# Side-chain swaps in a minibinder against a Chloroflexota acylphosphatase

The target is an acylphosphatase from an unclassified Chloroflexota bacterium: MRKDSSQTTKDFVRVHIFVEGRVQGVGFRYFTLQKANLLGITGWVRNTYRGEVEILAEDTRPKLETLIGNLRQGPGGSFVSNLRIEWLDATEEFDRFSVISSN

The starting design is a 91-residue minibinder: DLIDELYLYLKRLPLTPEQQRQLAEVMDAADEVVEALEARGLGVVPNAANEEEVLDGLRALIIFIAYSNGYGPLAEILRPAIEEFRRERSQ

Co-folded model of the target and the binder:
Amino acid sequence: MRKDSSQTTKDFVRVHIFVEGRVQGVGFRYFTLQKANLLGITGWVRNTYRGEVEILAEDTRPKLETLIGNLRQGPGGSFVSNLRIEWLDATEEFDRFSVISSN
Amino acid sequence: DLIDELYLYLKRLPLTPEQQRQLAEVMDAADEVVEALEARGLGVVPNAANEEEVLDGLRALIIFIAYSNGYGPLAEILRPAIEEFRRERSQ
Repeated sequence: MRKDSSQTTKDFVRVHIFVEGRVQGVGFRYFTLQKANLLGITGWVRNTYRGEVEILAEDTRPKLETLIGNLRQGPGGSFVSNLRIEWLDATEEFDRFSVISSN
Repeated sequence: DLIDELYLYLKRLPLTPEQQRQLAEVMDAADEVVEALEARGLGVVPNAANEEEVLDGLRALIIFIAYSNGYGPLAEILRPAIEEFRRERSQ
């Protein structure tokens, strides 16, 4: 993918997600890493001290919508009660998808 | 992140769907232990000179967590696989 393509840059968006429910201690972060990696999505996932899983992700809208669908299901042993979703402009600051430190 | 790369390697093993869920859970717990150690100044930052030692520690931690959760069959699959990951990175 060419770095100077305005069409490619224009196609990228950012989504900020908080996943609520029984979502910590059940492998949710690594489930998210697996799904994001399969889709080629960049960004990060972390636990919050309020018991949520927080995701910031960038790619095309269709890929991010697919990721969101995966998050609604979650891994076995989880229960997702709610997703809080905010769509933002992409910054293209990420080169991979990572599990990062809790906040 | 070394733990992330190890996970992505291990998930390619011919694991059952249940073992895939167990793997994600074990890796999630291992990352929490490492984070706790780093917060207390006890963590070791991976680099080219110490990577093998860090991987040996991660292997021990991952296997301990797997057995502690009753995932013995998974632990026995992971043990040689983590060693192979370590060997491939040293080439």

The binder initially meets the target with its first two helices. Helix 1 lies against target residues Y30, L33, Q34, N37 and V99. Helix 2 runs from the target's G76 past G27, R29 and Y30 to N47, S101 and S102.

All structures and effects on binding here are computational judgments from a structure prediction model, not measurements. Each variant is built on and compared with the best design so far, called the reference. Swaps always refer to binder residues.

## D28Q

D28, in helix 2, forms a salt bridge with target R29, hydrogen-bonds to the backbone of target G27 and touches Y30. If the binder is given D28Q, it will likely bind the target far worse.

The model cannot place the variant reliably. Glutamine is neutral and one carbon longer, so it probably loses both the charge pairing and the close fit to the target backbone.

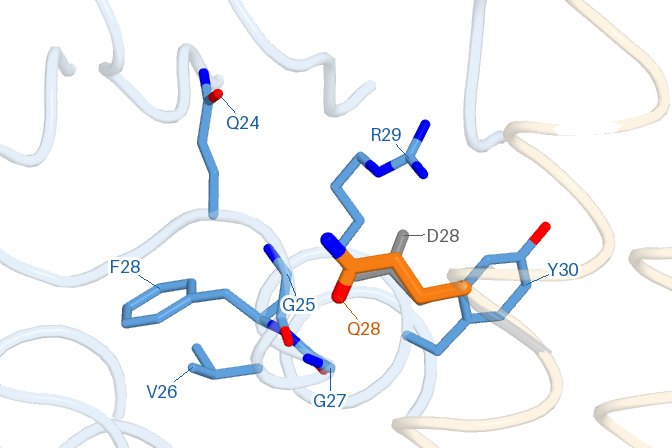
D28Q laid onto the reference pose near target G27, F28, R29 and Y30, with the old side chain gray, the new one orange and target residues blue. Here and below, any dashes link polar atoms that lie close in one sampled model; only those that persist from model to model count as bonds in the text.

## L8I

L8, in helix 1, rests against target N37. With L8I, the predicted result is impaired binding.

No dependable pose emerges. Isoleucine is as hydrophobic as leucine but branches nearer the backbone, which suggests that shape matters here.

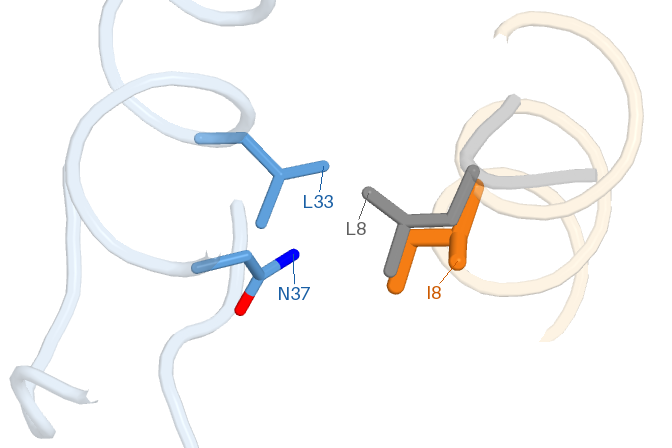
L8I beside target L33 and N37.

## D4P, M27R and D28L

D4, in helix 1, hydrogen-bonds to target Y30 and the V99 backbone and touches L33. M27, in helix 2, leans on Y30, and D28 pairs with target R29. The computed takeaway for D4P, M27R and D28L is that binding deteriorates sharply.

The variant's position on the target is uncertain. Proline can disturb a helix, arginine puts charge into a nonpolar contact, and leucine cannot form a salt bridge. Any of these could be responsible.

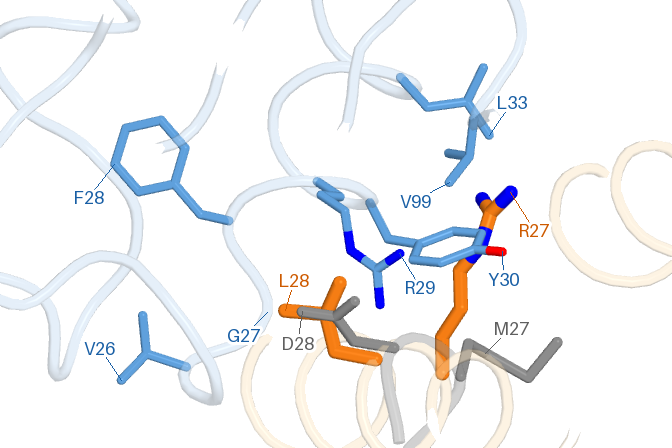
D28L and M27R laid onto the reference pose near target G27, R29 and Y30.

## E5D and D31S

E5, in helix 1, grazes target R96. D31, in helix 2, forms a salt bridge with target R29 and touches Y30. Introduced together, E5D and D31S give a predicted affinity that is greatly improved, and both swaps enter the reference.

S31 gives up the salt bridge but hydrogen-bonds to target Y30, while D5 makes no consistent contact in this model. Binder Y7 and D28 gain hydrogen bonds to the backbone of target Y30 and F28, respectively. A small serine may relieve crowding among the acids around R29, although neither swap is tested alone.

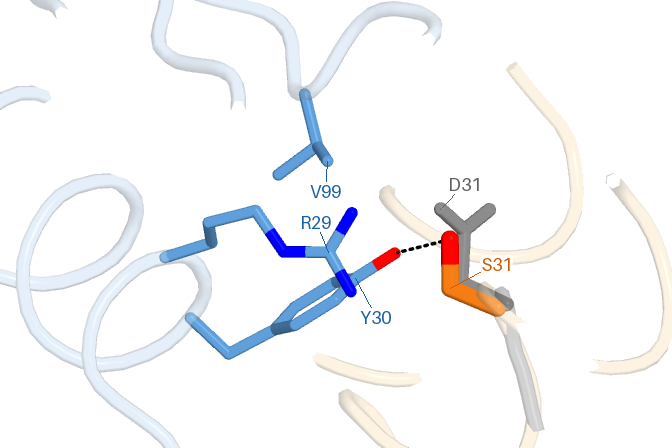
D31S beside target R29, Y30 and V99.

## M27R, D28N and E35L

M27 touches target Y30, and D28 holds target R29 and the nearby backbone. E35, further along helix 2, contacts target S101 and hydrogen-bonds to S102. In this model, M27R, D28N and E35L appear to leave the binder much worse at binding the target.

The modelled placement is unreliable. Asparagine keeps the size of aspartate without its charge, but the accompanying swaps prevent a clean test of that charge.

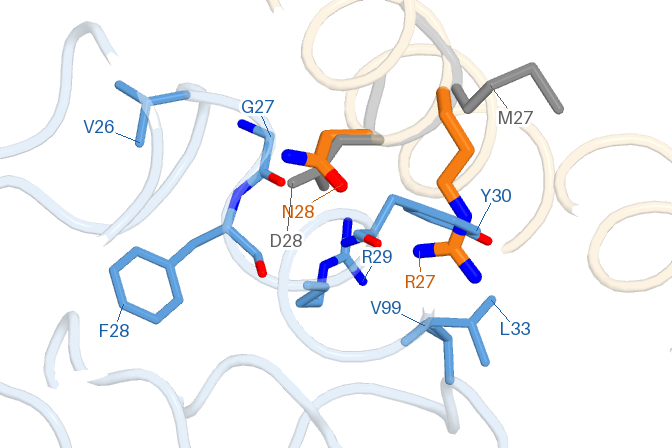
D28N and M27R laid onto the reference pose near target G27, F28, R29 and Y30.

## R21Q, E25K and E32I

In helix 2, R21 touches target G76, E25 skims target G25 and G27, and E32 forms a salt bridge with target R29 and a hydrogen bond to N47. Given R21Q, E25K and E32I, the binder will likely bind far more weakly.

The model settles on no clear arrangement. Removing two acids and adding a lysine may make this helix a poorer partner for R29, but the individual effects are unresolved.

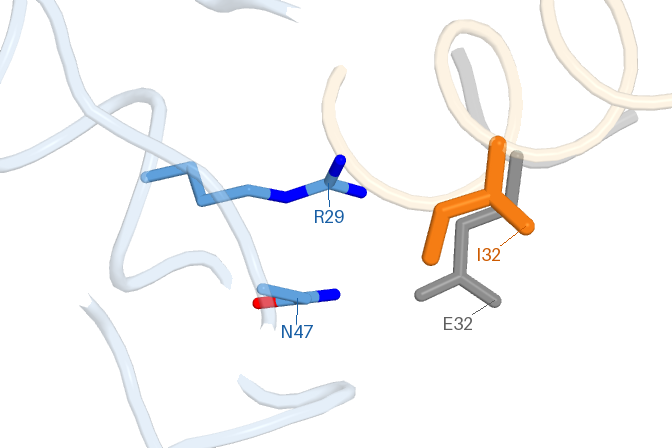
E32I laid onto the reference pose beside target R29 and N47.

## E35L

E35 lies against target S101 and S102 and hydrogen-bonds to both the side chain and backbone of S102. The binder is changed by E35L alone, and what follows in the prediction is severe impairment.

There is no trustworthy pose. Leucine cannot make these side-chain hydrogen bonds, which probably secure this end of the interface. This swap could by itself account for the earlier result with M27R and D28N.

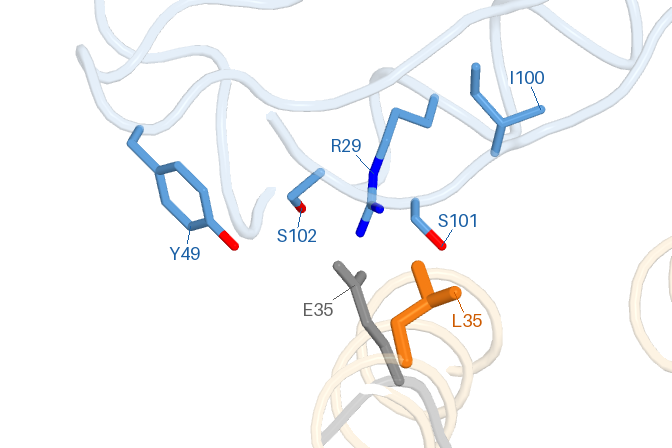
E35L near target R29, Y49, S101 and S102.

## M27F

M27 sits against the ring of target Y30. The modelled takeaway for M27F is that binding improves greatly, and the swap is carried forward.

F27 contacts the same tyrosine. A rigid aromatic ring plausibly fits against it better than a flexible methionine does. The gain comes even though binder Y7 loses contact with target L33 and Q34, and binder D28 loses its hydrogen bond to target F28.

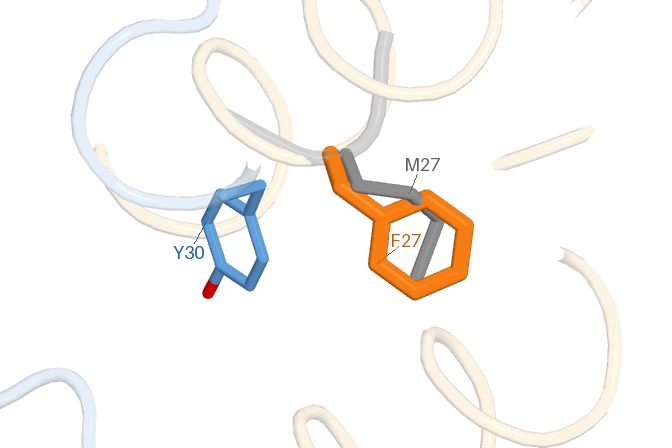
M27F beside target Y30.

## A24F

A24, in helix 2, touches only target G27. Introduced into the binder, A24F gives an expected affinity that is compromised, so the reference stands.

F24 reaches target G27, Y30, F31, Q34 and P75. Binder S31 loses its hydrogen bond to Y30, while binder D4 gains one. The ring may be hard to accommodate among its present neighbors, but the contacts alone do not explain the decline.

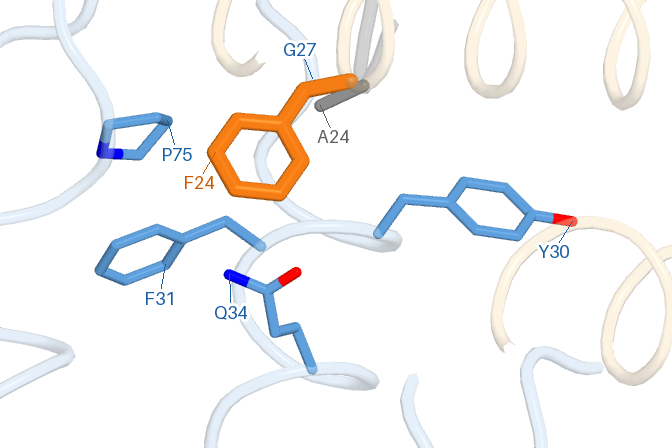
A24F among target G27, Y30, F31, Q34 and P75.

## L8V and E32R

L8 now contacts target L33, Q34 and N37, and E32 pairs with target R29 and hydrogen-bonds to N47. In this model, L8V and E32R appear to leave the binder far worse at binding.

V8 only brushes N37, and R32 makes marginal contact with target G25, R29 and N47. Valine seems too short to fill leucine's place, and arginine brings a like charge toward R29. Either or both may matter.

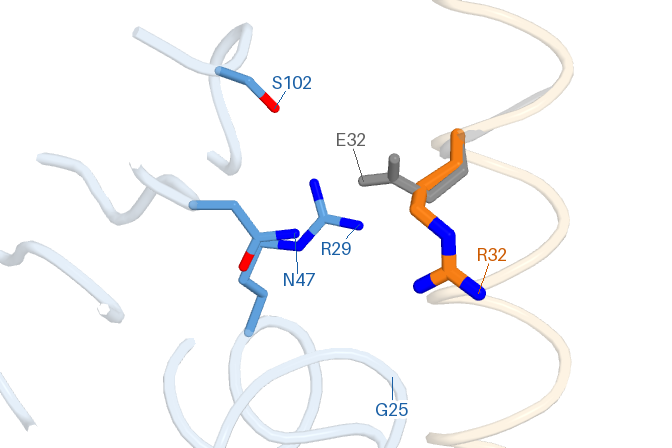
E32R near target G25, R29, N47 and S102.

## D1K

D1, at the binder's N-terminus, makes only glancing contact with target R96 and V99. If the binder is given D1K, it will likely bind about as well as before, and the swap is not kept.

K1 hydrogen-bonds to the backbone of V99. Tolerance of a charge reversal suggests that this peripheral position contributes little.

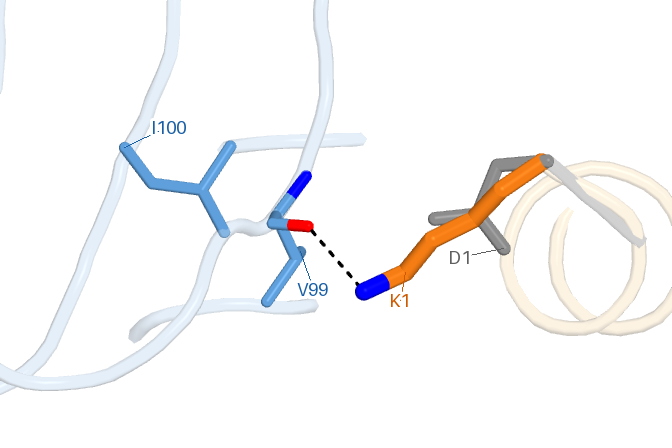
D1K beside target V99 and I100.

## L8H, R21E and D28S

L8 touches target L33, Q34 and N37, R21 touches target G76, and D28 engages target G27 and R29. With L8H, R21E and D28S, the computed result is a large impairment of binding.

The variant cannot be positioned with confidence. It disturbs both helices at once, and single swaps at positions 8 and 28 have each already lowered predicted binding. The effect of R21E cannot be separated from theirs.

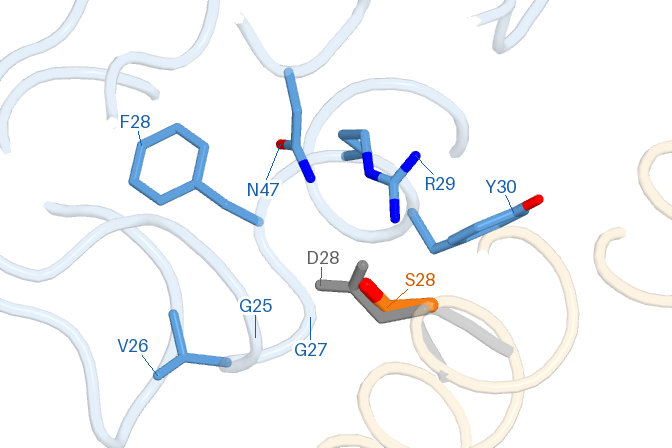
D28S laid onto the reference pose near target G25, G27, F28 and R29.

## Y7W and L8F

Y7, in helix 1, contacts target Y30, and L8 contacts target L33, Q34 and N37. The takeaway for Y7W and L8F is that predicted binding deteriorates.

W7 touches Y30 and L33, and F8 touches L33 and N37. Binder D4 loses its hold on target V99, and a salt bridge that D5 makes with target R96 in the current reference disappears. Two larger rings may push the start of helix 1 away from the target's strand.

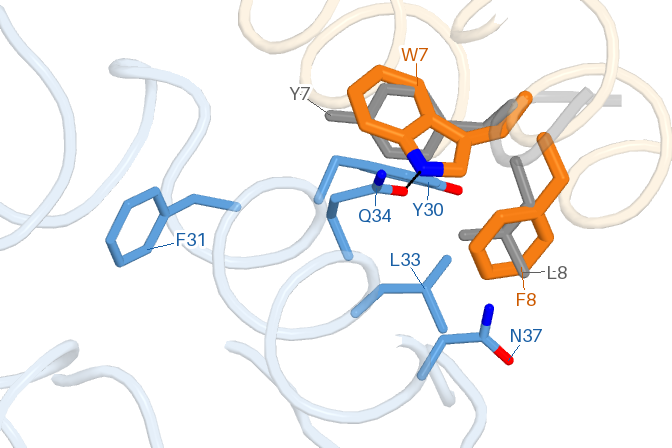
Y7W and L8F near target Y30, L33, Q34 and N37.

## D1K and D4A

D1 is only loosely near target R96 and V99, whereas D4 touches target L33 and V99 and hydrogen-bonds to the V99 backbone. Together, D1K and D4A give a modelled affinity that is reduced.

A4 retains just a slight contact with L33. K1 sits close to the like-charged R96, and the salt bridge from binder D5 to R96 is lost. Since D1K alone is neutral, the missing D4 side chain is the likelier cause, perhaps compounded by the lysine's new position.

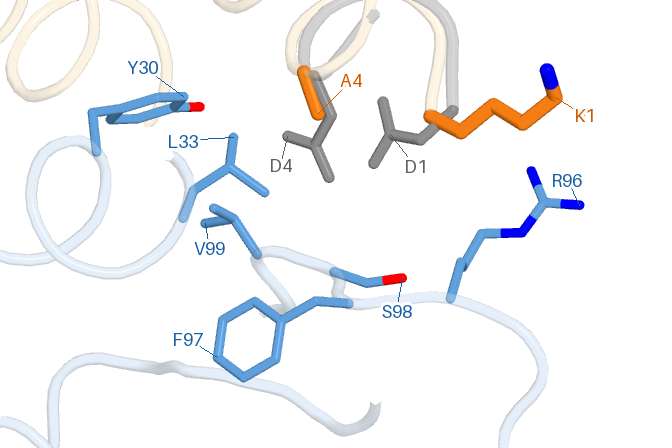
D4A and D1K near target L33, R96 and V99.

## L8N

L8 spans target L33, Q34 and N37. In this model, L8N appears to leave the binder much worse at binding the target.

N8 hydrogen-bonds to N37 but gives up the other contacts. Binder D5 loses its salt bridge to target R96, and the hydrogen bond to target Y30 passes from binder S31 to D4. A polar bond at this position apparently cannot replace leucine's nonpolar fit.

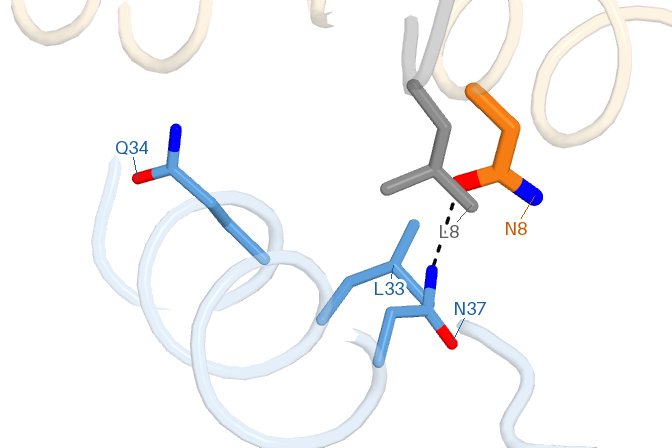
L8N beside target L33, Q34 and N37.

## F27Y

F27 lies against target Y30. Given F27Y, the binder will likely bind the target far worse.

The binder adopts a different pose, in which Y27 has no persistent target contact. The only chemical difference is a hydroxyl group, so the original site probably lacks either room or a hydrogen-bond partner for it.

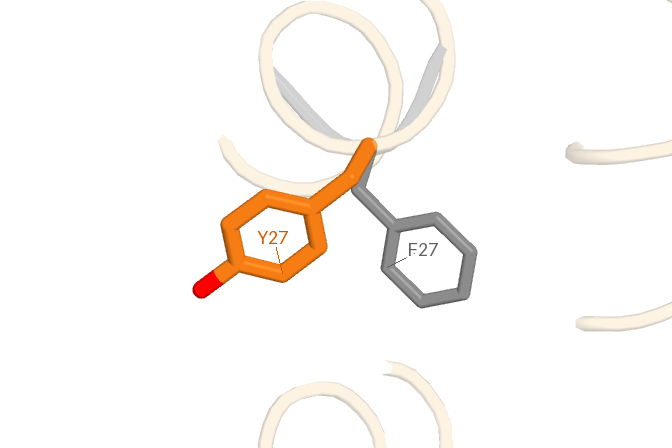
F27Y with the old binder laid onto the new pose, where no target residue is close enough to be drawn.

## Y7F, K11T and A24F

Y7 touches target Y30, K11 in helix 1 touches target Q34, and A24 touches target G27. The binder is changed by Y7F, K11T and A24F, and what follows is a predicted enhancement. All three swaps enter the reference.

F7 contacts target Y30, L33 and Q34, T11 stays against Q34, and F24 covers target G27, Y30, F31 and Q34. Binder D4 loses some contact with target V99. Because A24F alone is unfavorable, the gain depends on one or both helix 1 swaps. Removing a hydroxyl and shortening the lysine may make room for F24, though they could also help independently.

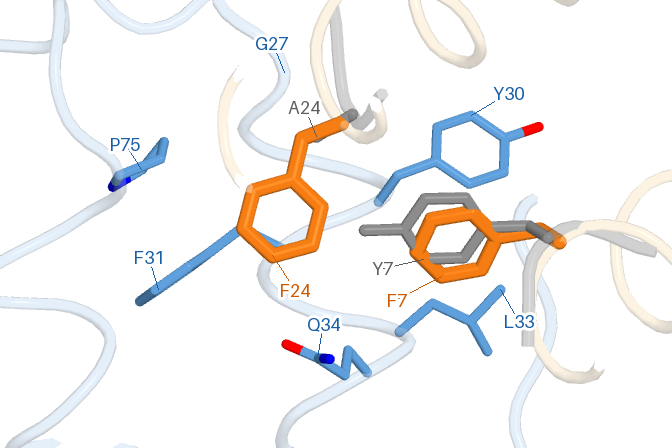
A24F and Y7F among target G27, Y30, F31, L33 and Q34.

## E32W

E32 forms a salt bridge with target R29 and a hydrogen bond to N47. The computed takeaway for E32W is that binding holds steady, and the reference keeps glutamate.

W32 only grazes those residues, so E32's polar bonds seem dispensable here, perhaps because binder D28 also pairs with R29. This cautions against blaming the earlier results with E32I and E32R simply on loss of that salt bridge.

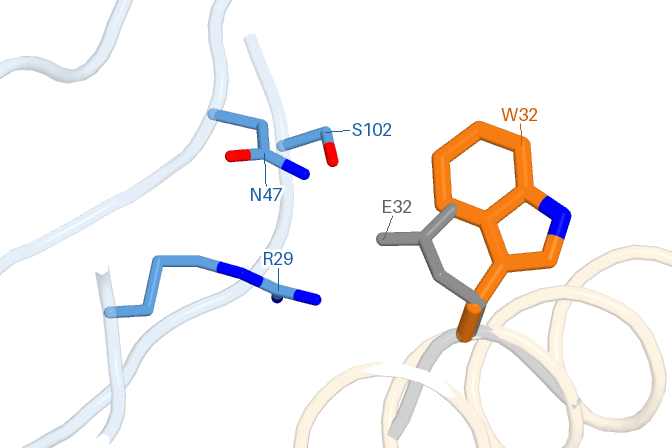
E32W near target R29, N47 and S102.

## F7W

F7 rests against target Y30, L33 and Q34. Introduced into the binder, F7W gives a predicted affinity that is severely compromised.

W7 keeps these contacts and adds a hydrogen bond to the Y30 backbone, while binder D28 gains one to the backbone of target V26. The contacts do not account for the decline. The bulkier ring may strain the fit, which would agree with the earlier variant containing W7.

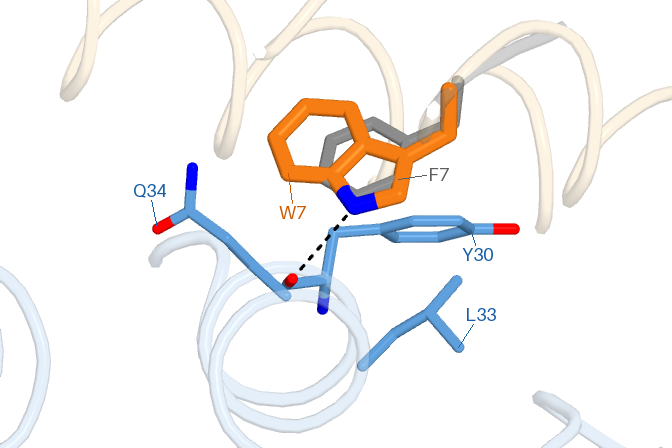
F7W beside target Y30, L33 and Q34.

## The resulting design

The best design overall carries E5D, Y7F, K11T, A24F, M27F and D31S: DLIDDLFLYLTRLPLTPEQQRQLFEVFDAASEVVEALEARGLGVVPNAANEEEVLDGLRALIIFIAYSNGYGPLAEILRPAIEEFRRERSQ

Its interface is modelled with confidence, and it is predicted to bind far better than the starting design.

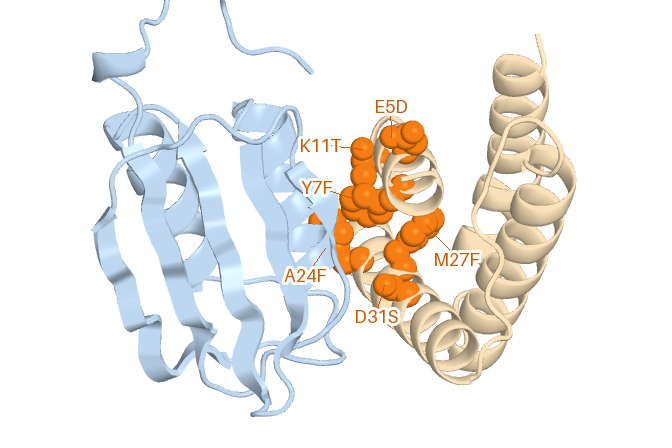
The whole final complex, with the target pale blue, the binder pale orange and the side chains that differ from the start as orange spheres.

## What this target wants from a binder

The predictions favor a closely fitted nonpolar cluster around target Y30, L33 and Q34. Binder F7, F24 and F27 surround Y30, and L8 extends the cluster toward target N37. Position 27 does best with phenylalanine, and position 8 prefers leucine to every alternative tried. F24 appears in an improved design only alongside F7 and T11.

Around this cluster, the predictions favor specific polar side chains. Binder D28 meets target R29 and the backbone of target G27 and F28, E35 holds target S102, and D4 bonds to the V99 backbone. S31, bonded to target Y30, and D5, paired with target R96, are favored as a pair. Positions 1 and 32 each tolerate a very different residue.

The predictions argue against tryptophan at position 7, tyrosine at 27, polar or β-branched residues at 8, and removal of the acids at 4, 28 or 35. Extra contacts or hydrogen bonds do not by themselves improve predicted binding, and side-chain shape and neighboring residues appear to matter at least as much.